Let's begin with a glutamine. It sits on a helix of our target, a transcriptional regulator from Ferrovum, and the starting nanobody lays the backbone of its CDR3 loop against it. Nothing here was measured: the structures are computed, and every effect on binding is a computational prediction.

Here is the target: MKPILLAYLRTLSVSQKDELAHACNTSIGYIRKACSKGQLLSPERCVLIEQISQGVVTRKDLRPDDWHLIWPEKKQDWSMPLTQGSTN

And here is the starting nanobody: QVQLVESGGGLVQAGGSLRLSCAASGSTSSPSMRGWYRQAPGKQRDFLAVIFDNGTAVYADSVKGRFTISRDNAKNTAYLQMNSLKVEDTAVYYCAARPENVVTEWYWGQGTQVTVSS

In silico complex, binder last:
Amino acid sequence: MKPILLAYLRTLSVSQKDELAHACNTSIGYIRKACSKGQLLSPERCVLIEQISQGVVTRKDLRPDDWHLIWPEKKQDWSMPLTQGSTN
Amino acid sequence: QVQLVESGGGLVQAGGSLRLSCAASGSTSSPSMRGWYRQAPGKQRDFLAVIFDNGTAVYADSVKGRFTISRDNAKNTAYLQMNSLKVEDTAVYYCAARPENVVTEWYWGQGTQVTVSS
């Protein structure tokens, strides 16, 4: 289980938790159950949570054992940039 | 409305240290989160650290052990202490805050340049 999701949820009011769950096409009850039981959230919900939290909670945080199988292209997003920039 | 102003950026030698500050104004209550992000040319904005209102801090793996986030609620200011700086830490650094009333709205500062020379 990833404690960062629980820490993030504690910063939200009741209405904010419901807003998050609605944006993820689920209920806060489902999200809380998944956290307490260590159940994985769907890949789609992991992406939405990452987007809404601005990267505080990542899809790697939510699916640490299989994120690389689901999103293999995302290993490159954490690599050095491919575009050439000027040195300063 | 919250306005965020970063300071403390500049040029530093590799292995050196900098402390960034982010003063917030216009808030009617303390934001529940204060965070730091950075963006290097041609890259996406990267998460670095967040500190919650209970003092808990979370760090990206790339900076864990080298960077420390803190907050001073009396001054409505968040800090990022950056140690053991590397050339790849060169970026524009942004502070961020999330208001208590919305989950998707974040306030961002204008950014401060940090340049690490070898």

We number sequentially along each chain, without an antibody scheme. That glutamine is the target's Q16. Nearby, binder V103 rests against target L12, Q16, E19 and I52, while binder M33 and F52 cover the helix carrying target A7, Y8 and T11. The nanobody's framework meets the loop from target Q54 to V56. A script picks the mutations, and each variant is built on, and compared with, the best design so far: the incumbent.

## Variant 1: S32N, V102S

We start with S32N in CDR1 and V102S in CDR3, and the calculation favors the pair. Position 32 trades a faint contact with target T11 for one with Q16. Position 102 loses its backbone hydrogen bond to Q16 and only grazes Q16 and E19, while binder R98 gains a hydrogen bond to target Y8. Small polar side chains may suit this polar patch, though the contacts explain little. Both mutations carry forward.

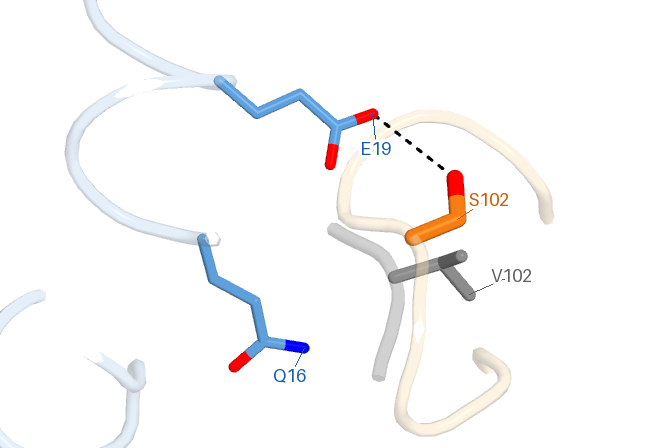
V102S near target Q16 and E19, with the old side chain gray, the new one orange and target residues blue. Each close-up shows one of several predicted models, with close polar atoms joined by dashes; some don't hold up in repeat predictions, and the text doesn't count them.

## Variant 2: N32Y, S102N

At the same positions, N32Y with S102N is expected to give a far weaker binder. Both original residues lightly touch target Q16; with their replacements, the model cannot place the nanobody reliably. Perhaps larger side chains crowd the glutamine. The incumbent stays.

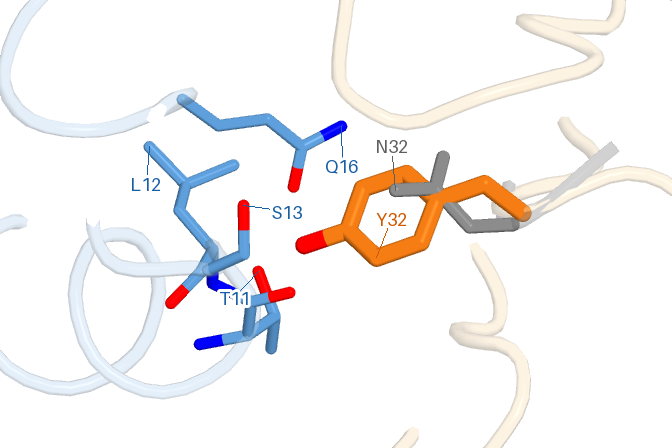
N32Y overlaid on the incumbent's pose, near target T11, L12, S13 and Q16.

## Variant 3: F52Y, P99H, N101K

Now take F52Y in CDR2 with P99H and N101K in CDR3, predicted to impair binding severely. Binder F52 lies against target Y8 and T11, while P99 and N101 skim target Q16 and E19. The variant has no dependable pose. Burying a hydroxyl or losing proline's stiffness could each be costly.

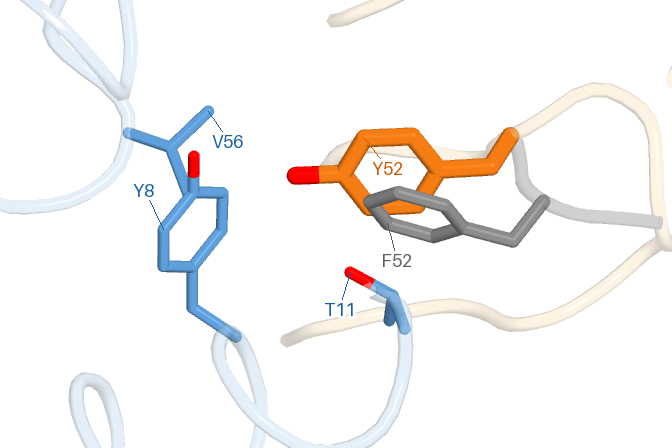
F52Y beside target Y8, T11 and V56.

## Variant 4: V58W, E100H, V103M

V58W in CDR2, together with E100H and V103M, makes binding less likely, by the model. In the incumbent, V58 brushes target V56, E100's backbone bonds to Q16, and V103 nestles among target L12, E19 and L20. Afterward the placement is uncertain, possibly because the added bulk does not fit.

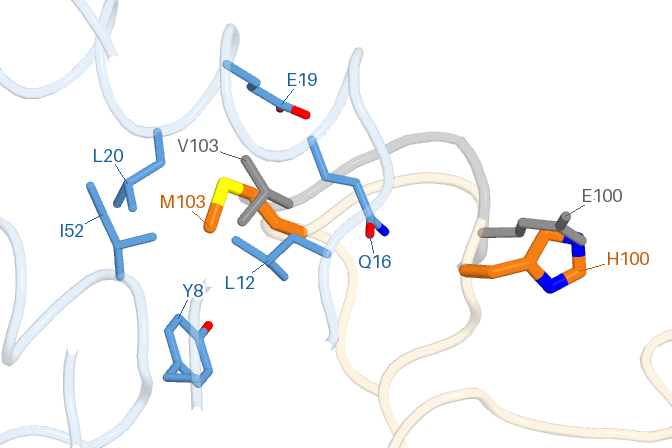
V103M and E100H among target Y8, L12, Q16, E19, L20 and I52.

## Variant 5: F52T, V103N

F52T with V103N is strongly disfavored by the calculation, and no clear docking emerges. Threonine offers target Y8 and T11 much less surface than phenylalanine, and asparagine brings an amide to target L12 and L20. Both plausibly give up hydrophobic packing.

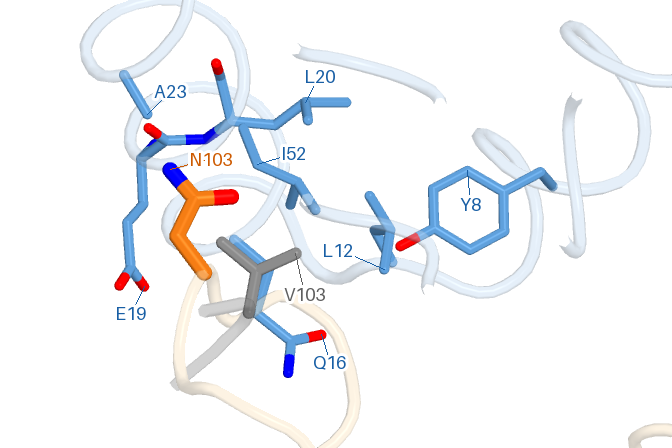
V103N superimposed on the incumbent's pose, near target L12, E19, L20 and I52.

## Variant 6: F52R, S102F

With F52R and S102F, the design is expected to be a weaker binder. A charge replaces the ring lying on target Y8 and T11, and a ring replaces the serine near target Q16 and E19. Either could be a mismatch, and the model settles on no arrangement.

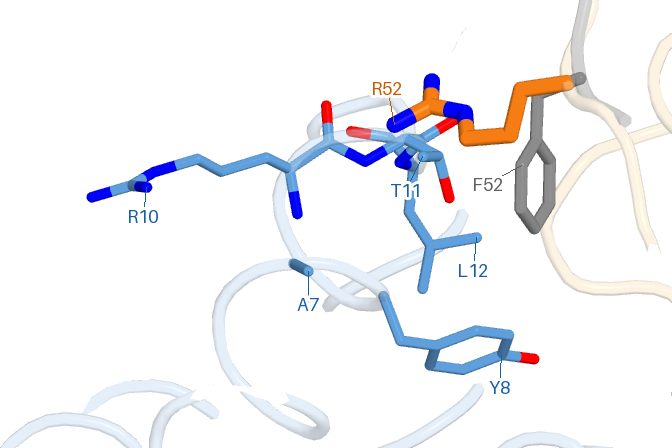
F52R set into the incumbent's pose, beside target A7, Y8, R10 and T11.

## Variant 7: F52M, E100D, N101L

Next come F52M, E100D and N101L, and the model finds binding much less likely. The pose is unresolved. Methionine stays hydrophobic but lacks a flat face for target Y8. Meanwhile, the acid whose backbone bonds to target Q16 gets shorter, and a greasy leucine arrives near target E19. We cannot separate these effects.

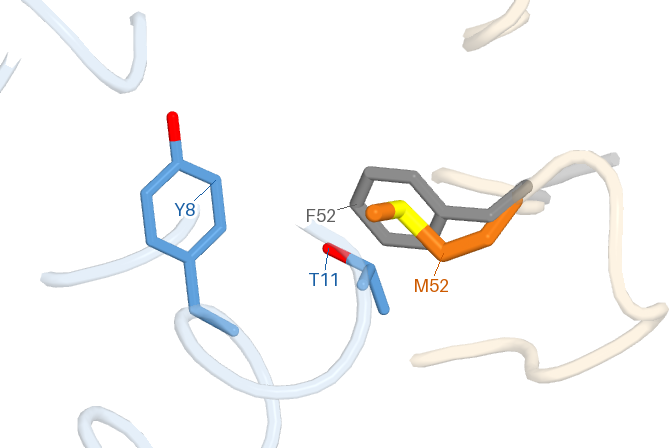
F52M overlaid on the incumbent's pose at target Y8 and T11.

## Variant 8: F52L, E100D

F52L, paired again with E100D, is predicted to impair binding greatly. Again we get no trustworthy complex. Leucine may be a poor substitute for the ring on target Y8 and T11, but notice that the aspartate, at the position bonding to target Q16, could account for both this result and the previous one.

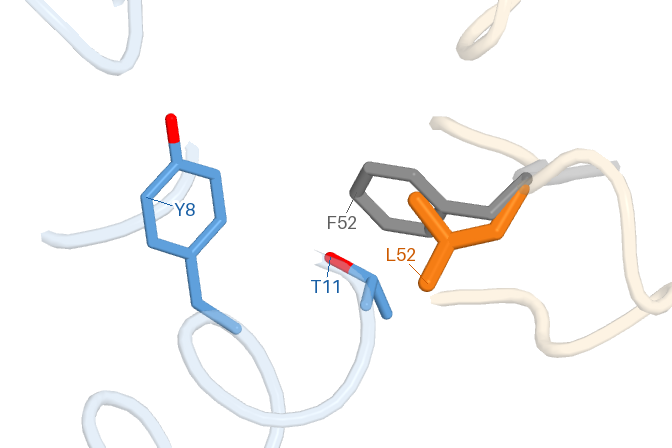
F52L against target Y8 and T11, in the incumbent's pose.

## Variant 9: V58L, T104Y

Consider V58L and T104Y, which are predicted to improve binding. Leucine extends a light contact with target V56 to A7 and Y8. Tyrosine keeps threonine's packing on target I52 and adds E19. The extra reach probably covers more of the helical surface. This is our new incumbent.

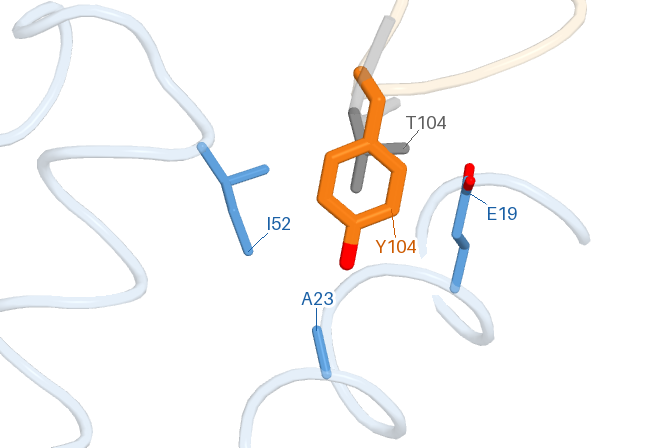
T104Y beside target E19, A23 and I52.

## Variant 10: T56E, E100S

T56E in CDR2 and E100S in CDR3 yield what is expected to be a stronger binder. Binder T56 had no lasting contact; glutamate forms a salt bridge with target R10. S100 keeps the backbone hydrogen bond to target Q16 and adds one to S13, and binder S102 now bonds to Q16 through its backbone. Charge pairing and a better seated loop may both contribute. We keep both mutations.

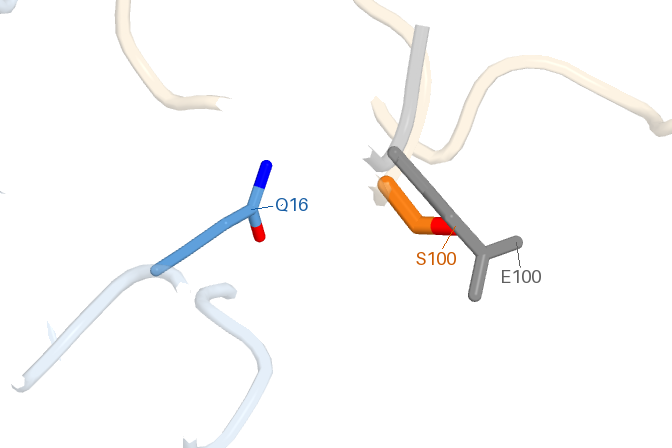
E100S next to target Q16.

## Variant 11: F52D, S102K, W106D

The calculation heavily disfavors F52D, S102K and W106D together. The incumbent has F52 on target T11, W106 on target S53 and Q54, and S102 hydrogen-bonded to Q16 and E19. The variant cannot be positioned with confidence. Lysine might pair with E19, but swapping aromatic rings for small acids probably sacrifices too much packing.

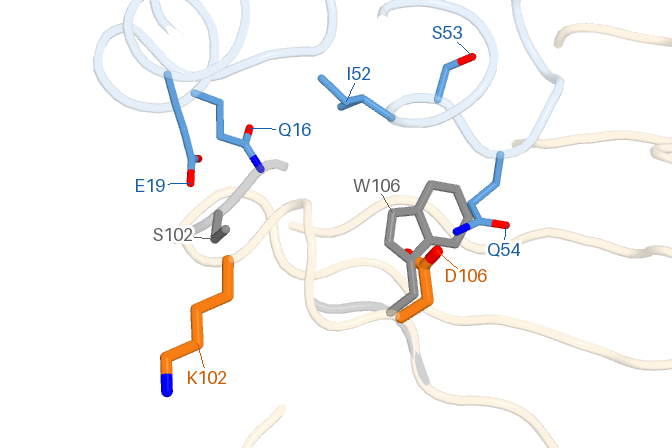
W106D and S102K laid onto the incumbent's pose, near target Q16, E19, I52, S53 and Q54.

## Variant 12: E56D, L58I, Y104T

E56D, L58I and Y104T make the nanobody less likely to bind, by the model. Aspartate loses the salt bridge to target R10, and threonine holds target I52 but lets go of E19. Isoleucine moves from target A7 to I4 and V56. Binder V103 gains packing on target L20, and W106 a hydrogen bond to the backbone of target I52, yet these apparently cannot make up for the shorter side chains.

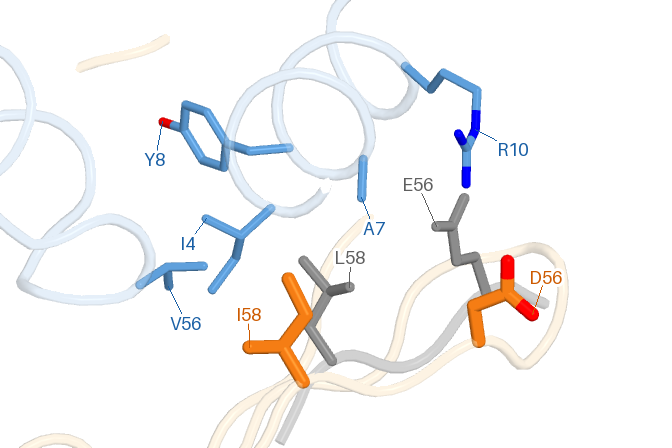
L58I and E56D near target I4, A7, Y8, R10 and V56.

## Variant 13: P31L, R98L, P99T

Now P31L in CDR1 joins R98L and P99T in CDR3, and the calculation favors the result. Position 31 makes no persistent contact before or after. L98 gives up arginine's hydrogen bond to target Y8 and just grazes L12 and Q16, while T99 preserves the backbone bond to Q16.

Look at the neighbors, though. Binder N32 gains a backbone hydrogen bond to target T11, M33 packs against Y8, and binder F52 reaches A7. Binder S100 loses its bond to target Q16, and W106 its contact with S53. Removing a long arginine and the rigid prolines may let the loops settle differently. All three mutations enter the incumbent.

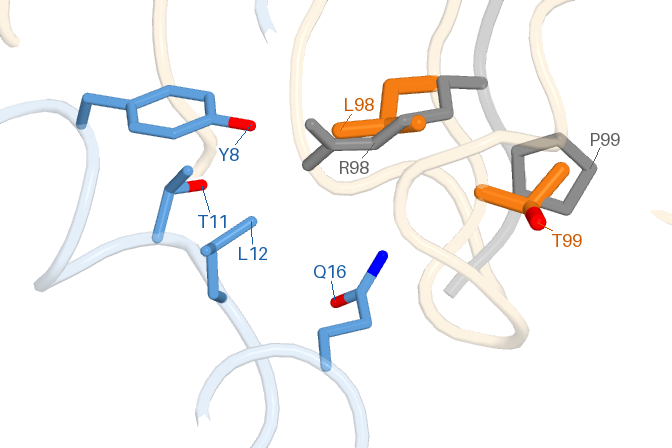
R98L and P99T beside target Y8, T11, L12 and Q16.

## Variant 14: N101G, S102T

For N101G with S102T, the prediction is a much weaker binder. N101 only skims target S15, Q16 and E19, but S102 hydrogen-bonds to both Q16 and E19. The model now offers no firm pose. Glycine may loosen the loop, or threonine's methyl may disturb those bonds.

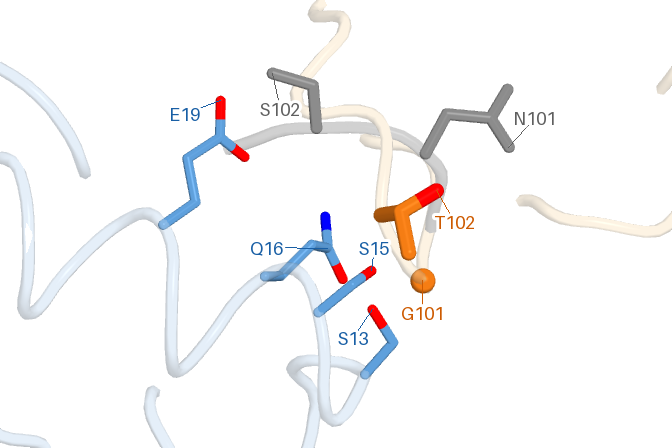
S102T and N101G overlaid on the incumbent's pose, near target S13, S15, Q16 and E19.

## Variant 15: N32Q, S100Q

Two glutamines, N32Q and S100Q, are predicted to impair binding sharply. Binder N32 links target T11 and Q16 through hydrogen bonds, and S100's backbone bonds to target S13. With the longer residues the docking becomes doubtful, suggesting that spacing matters as well as polarity.

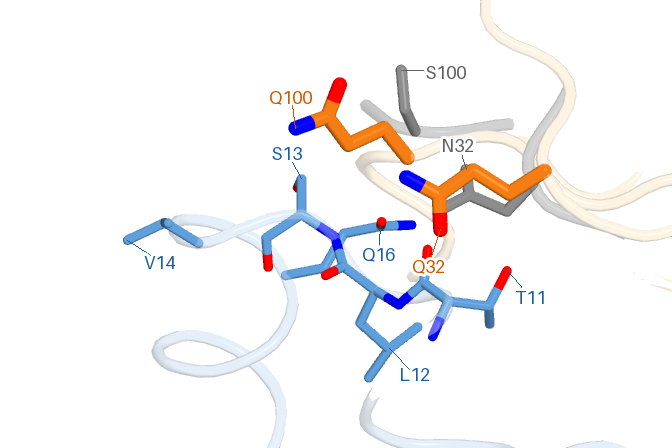
N32Q and S100Q in the incumbent's pose, along target T11, L12, S13, V14 and Q16.

## Variant 16: L98V, T99I

L98V and T99I leave binding far less likely, by the model, with no reliable placement. L98's contact with target L12 and Q16 is slight, and T99 bonds to Q16 through its backbone, so side-chain contacts hardly explain this. A change in loop shape is one possibility.

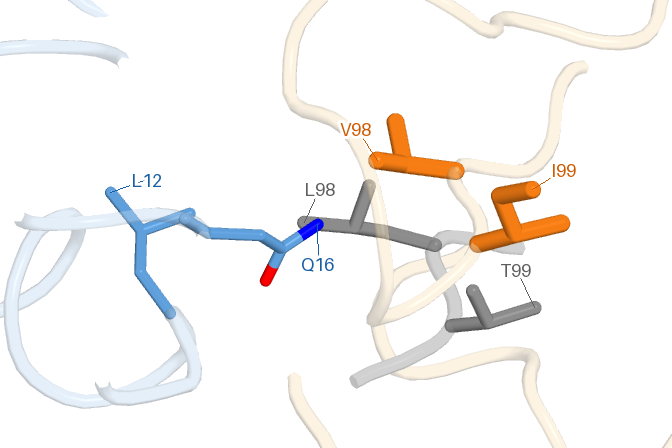
L98V and T99I near target L12 and Q16.

## Variant 17: N32G, S102T

N32G combined with S102T is strongly disfavored by the calculation. Glycine removes the amide side chain between target T11 and Q16, and threonine again alters the residue bonding to Q16 and E19. The pose becomes indeterminate, perhaps because both supports around Q16 change at once.

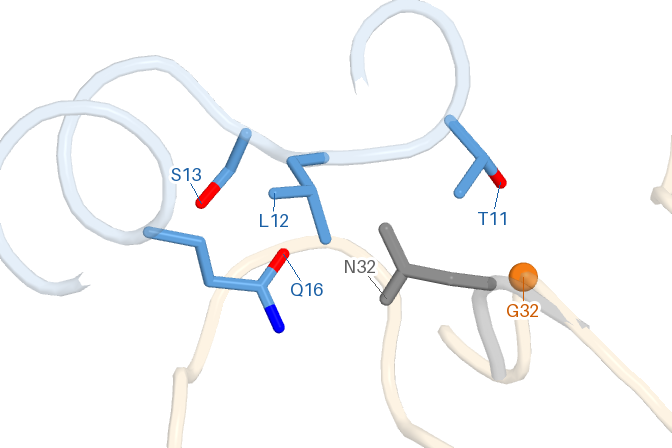
N32G superimposed on the incumbent's pose, by target T11, L12, S13 and Q16.

## Variant 18: S100N, Y104M

From S100N and Y104M, the model predicts a far weaker binder. Here the nanobody shifts. N100 loses the backbone bond to target S13, only brushing S13 and Q16. M104 leaves target I52 for L12 and Q16, with a backbone bond to E19. Binder N32 loses hydrogen bonds to target T11 and Q16, and S102 loses its bond to E19. The new packing seems a poor trade for that network.

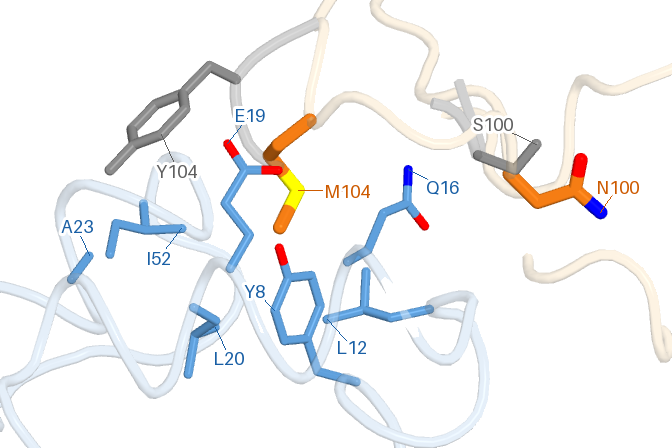
Y104M and S100N among target L12, Q16, E19, L20 and I52.

## Variant 19: L58E, S102T

L58E with S102T is predicted to impair binding badly, and no convincing pose remains. A charge replaces the leucine resting on target I4, a likely mismatch. But S102T, beside target Q16 and E19, has now appeared in three heavily disfavored variants and could be responsible itself.

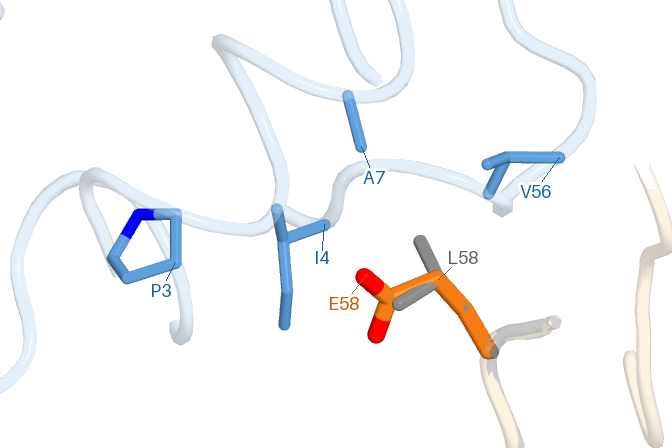
L58E overlaid on the incumbent's pose, near target P3, I4, A7 and V56.

## What this target wants

The best design overall is variant 13, with this sequence: QVQLVESGGGLVQAGGSLRLSCAASGSTSSLNMRGWYRQAPGKQRDFLAVIFDNGEALYADSVKGRFTISRDNAKNTAYLQMNSLKVEDTAVYYCAALTSNSVYEWYWGQGTQVTVSS

It carries P31L, S32N, T56E, V58L, R98L, P99T, E100S, V102S and T104Y. It is expected to be a much stronger binder than the start, and the model is confident in its interface.

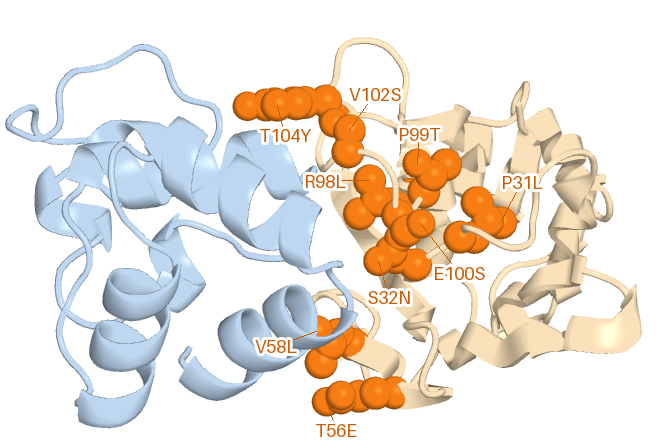
The final complex, with the target pale blue, the binder pale orange and side chains that differ from the start as orange spheres.

So what do the predictions favor? Because mutations always came in groups, each preference is an inference. Around target T11, S13, Q16 and E19, they favor compact polar residues, binder N32, S100 and S102, with CDR3 backbone bonds that include T99's to Q16. Opposite target R10, they favor an acid with the reach of binder E56.

Packing does the rest: binder M33 and F52 on the helix bearing target Y8, L58 on target I4, V103 between target L12 and I52, and aromatic Y104 over target E19 and I52. Binder Y37, F47, W106 and W108 hold the target's loop from Q54 to V56, though only W106 was ever varied.

The predictions argue against replacing binder F52, putting polar or charged groups at binder 58 or 103, shortening E56 or Y104, and resizing N32 or the two CDR3 serines. Around Q16, even the added methyl of S102T appears only in disfavored designs.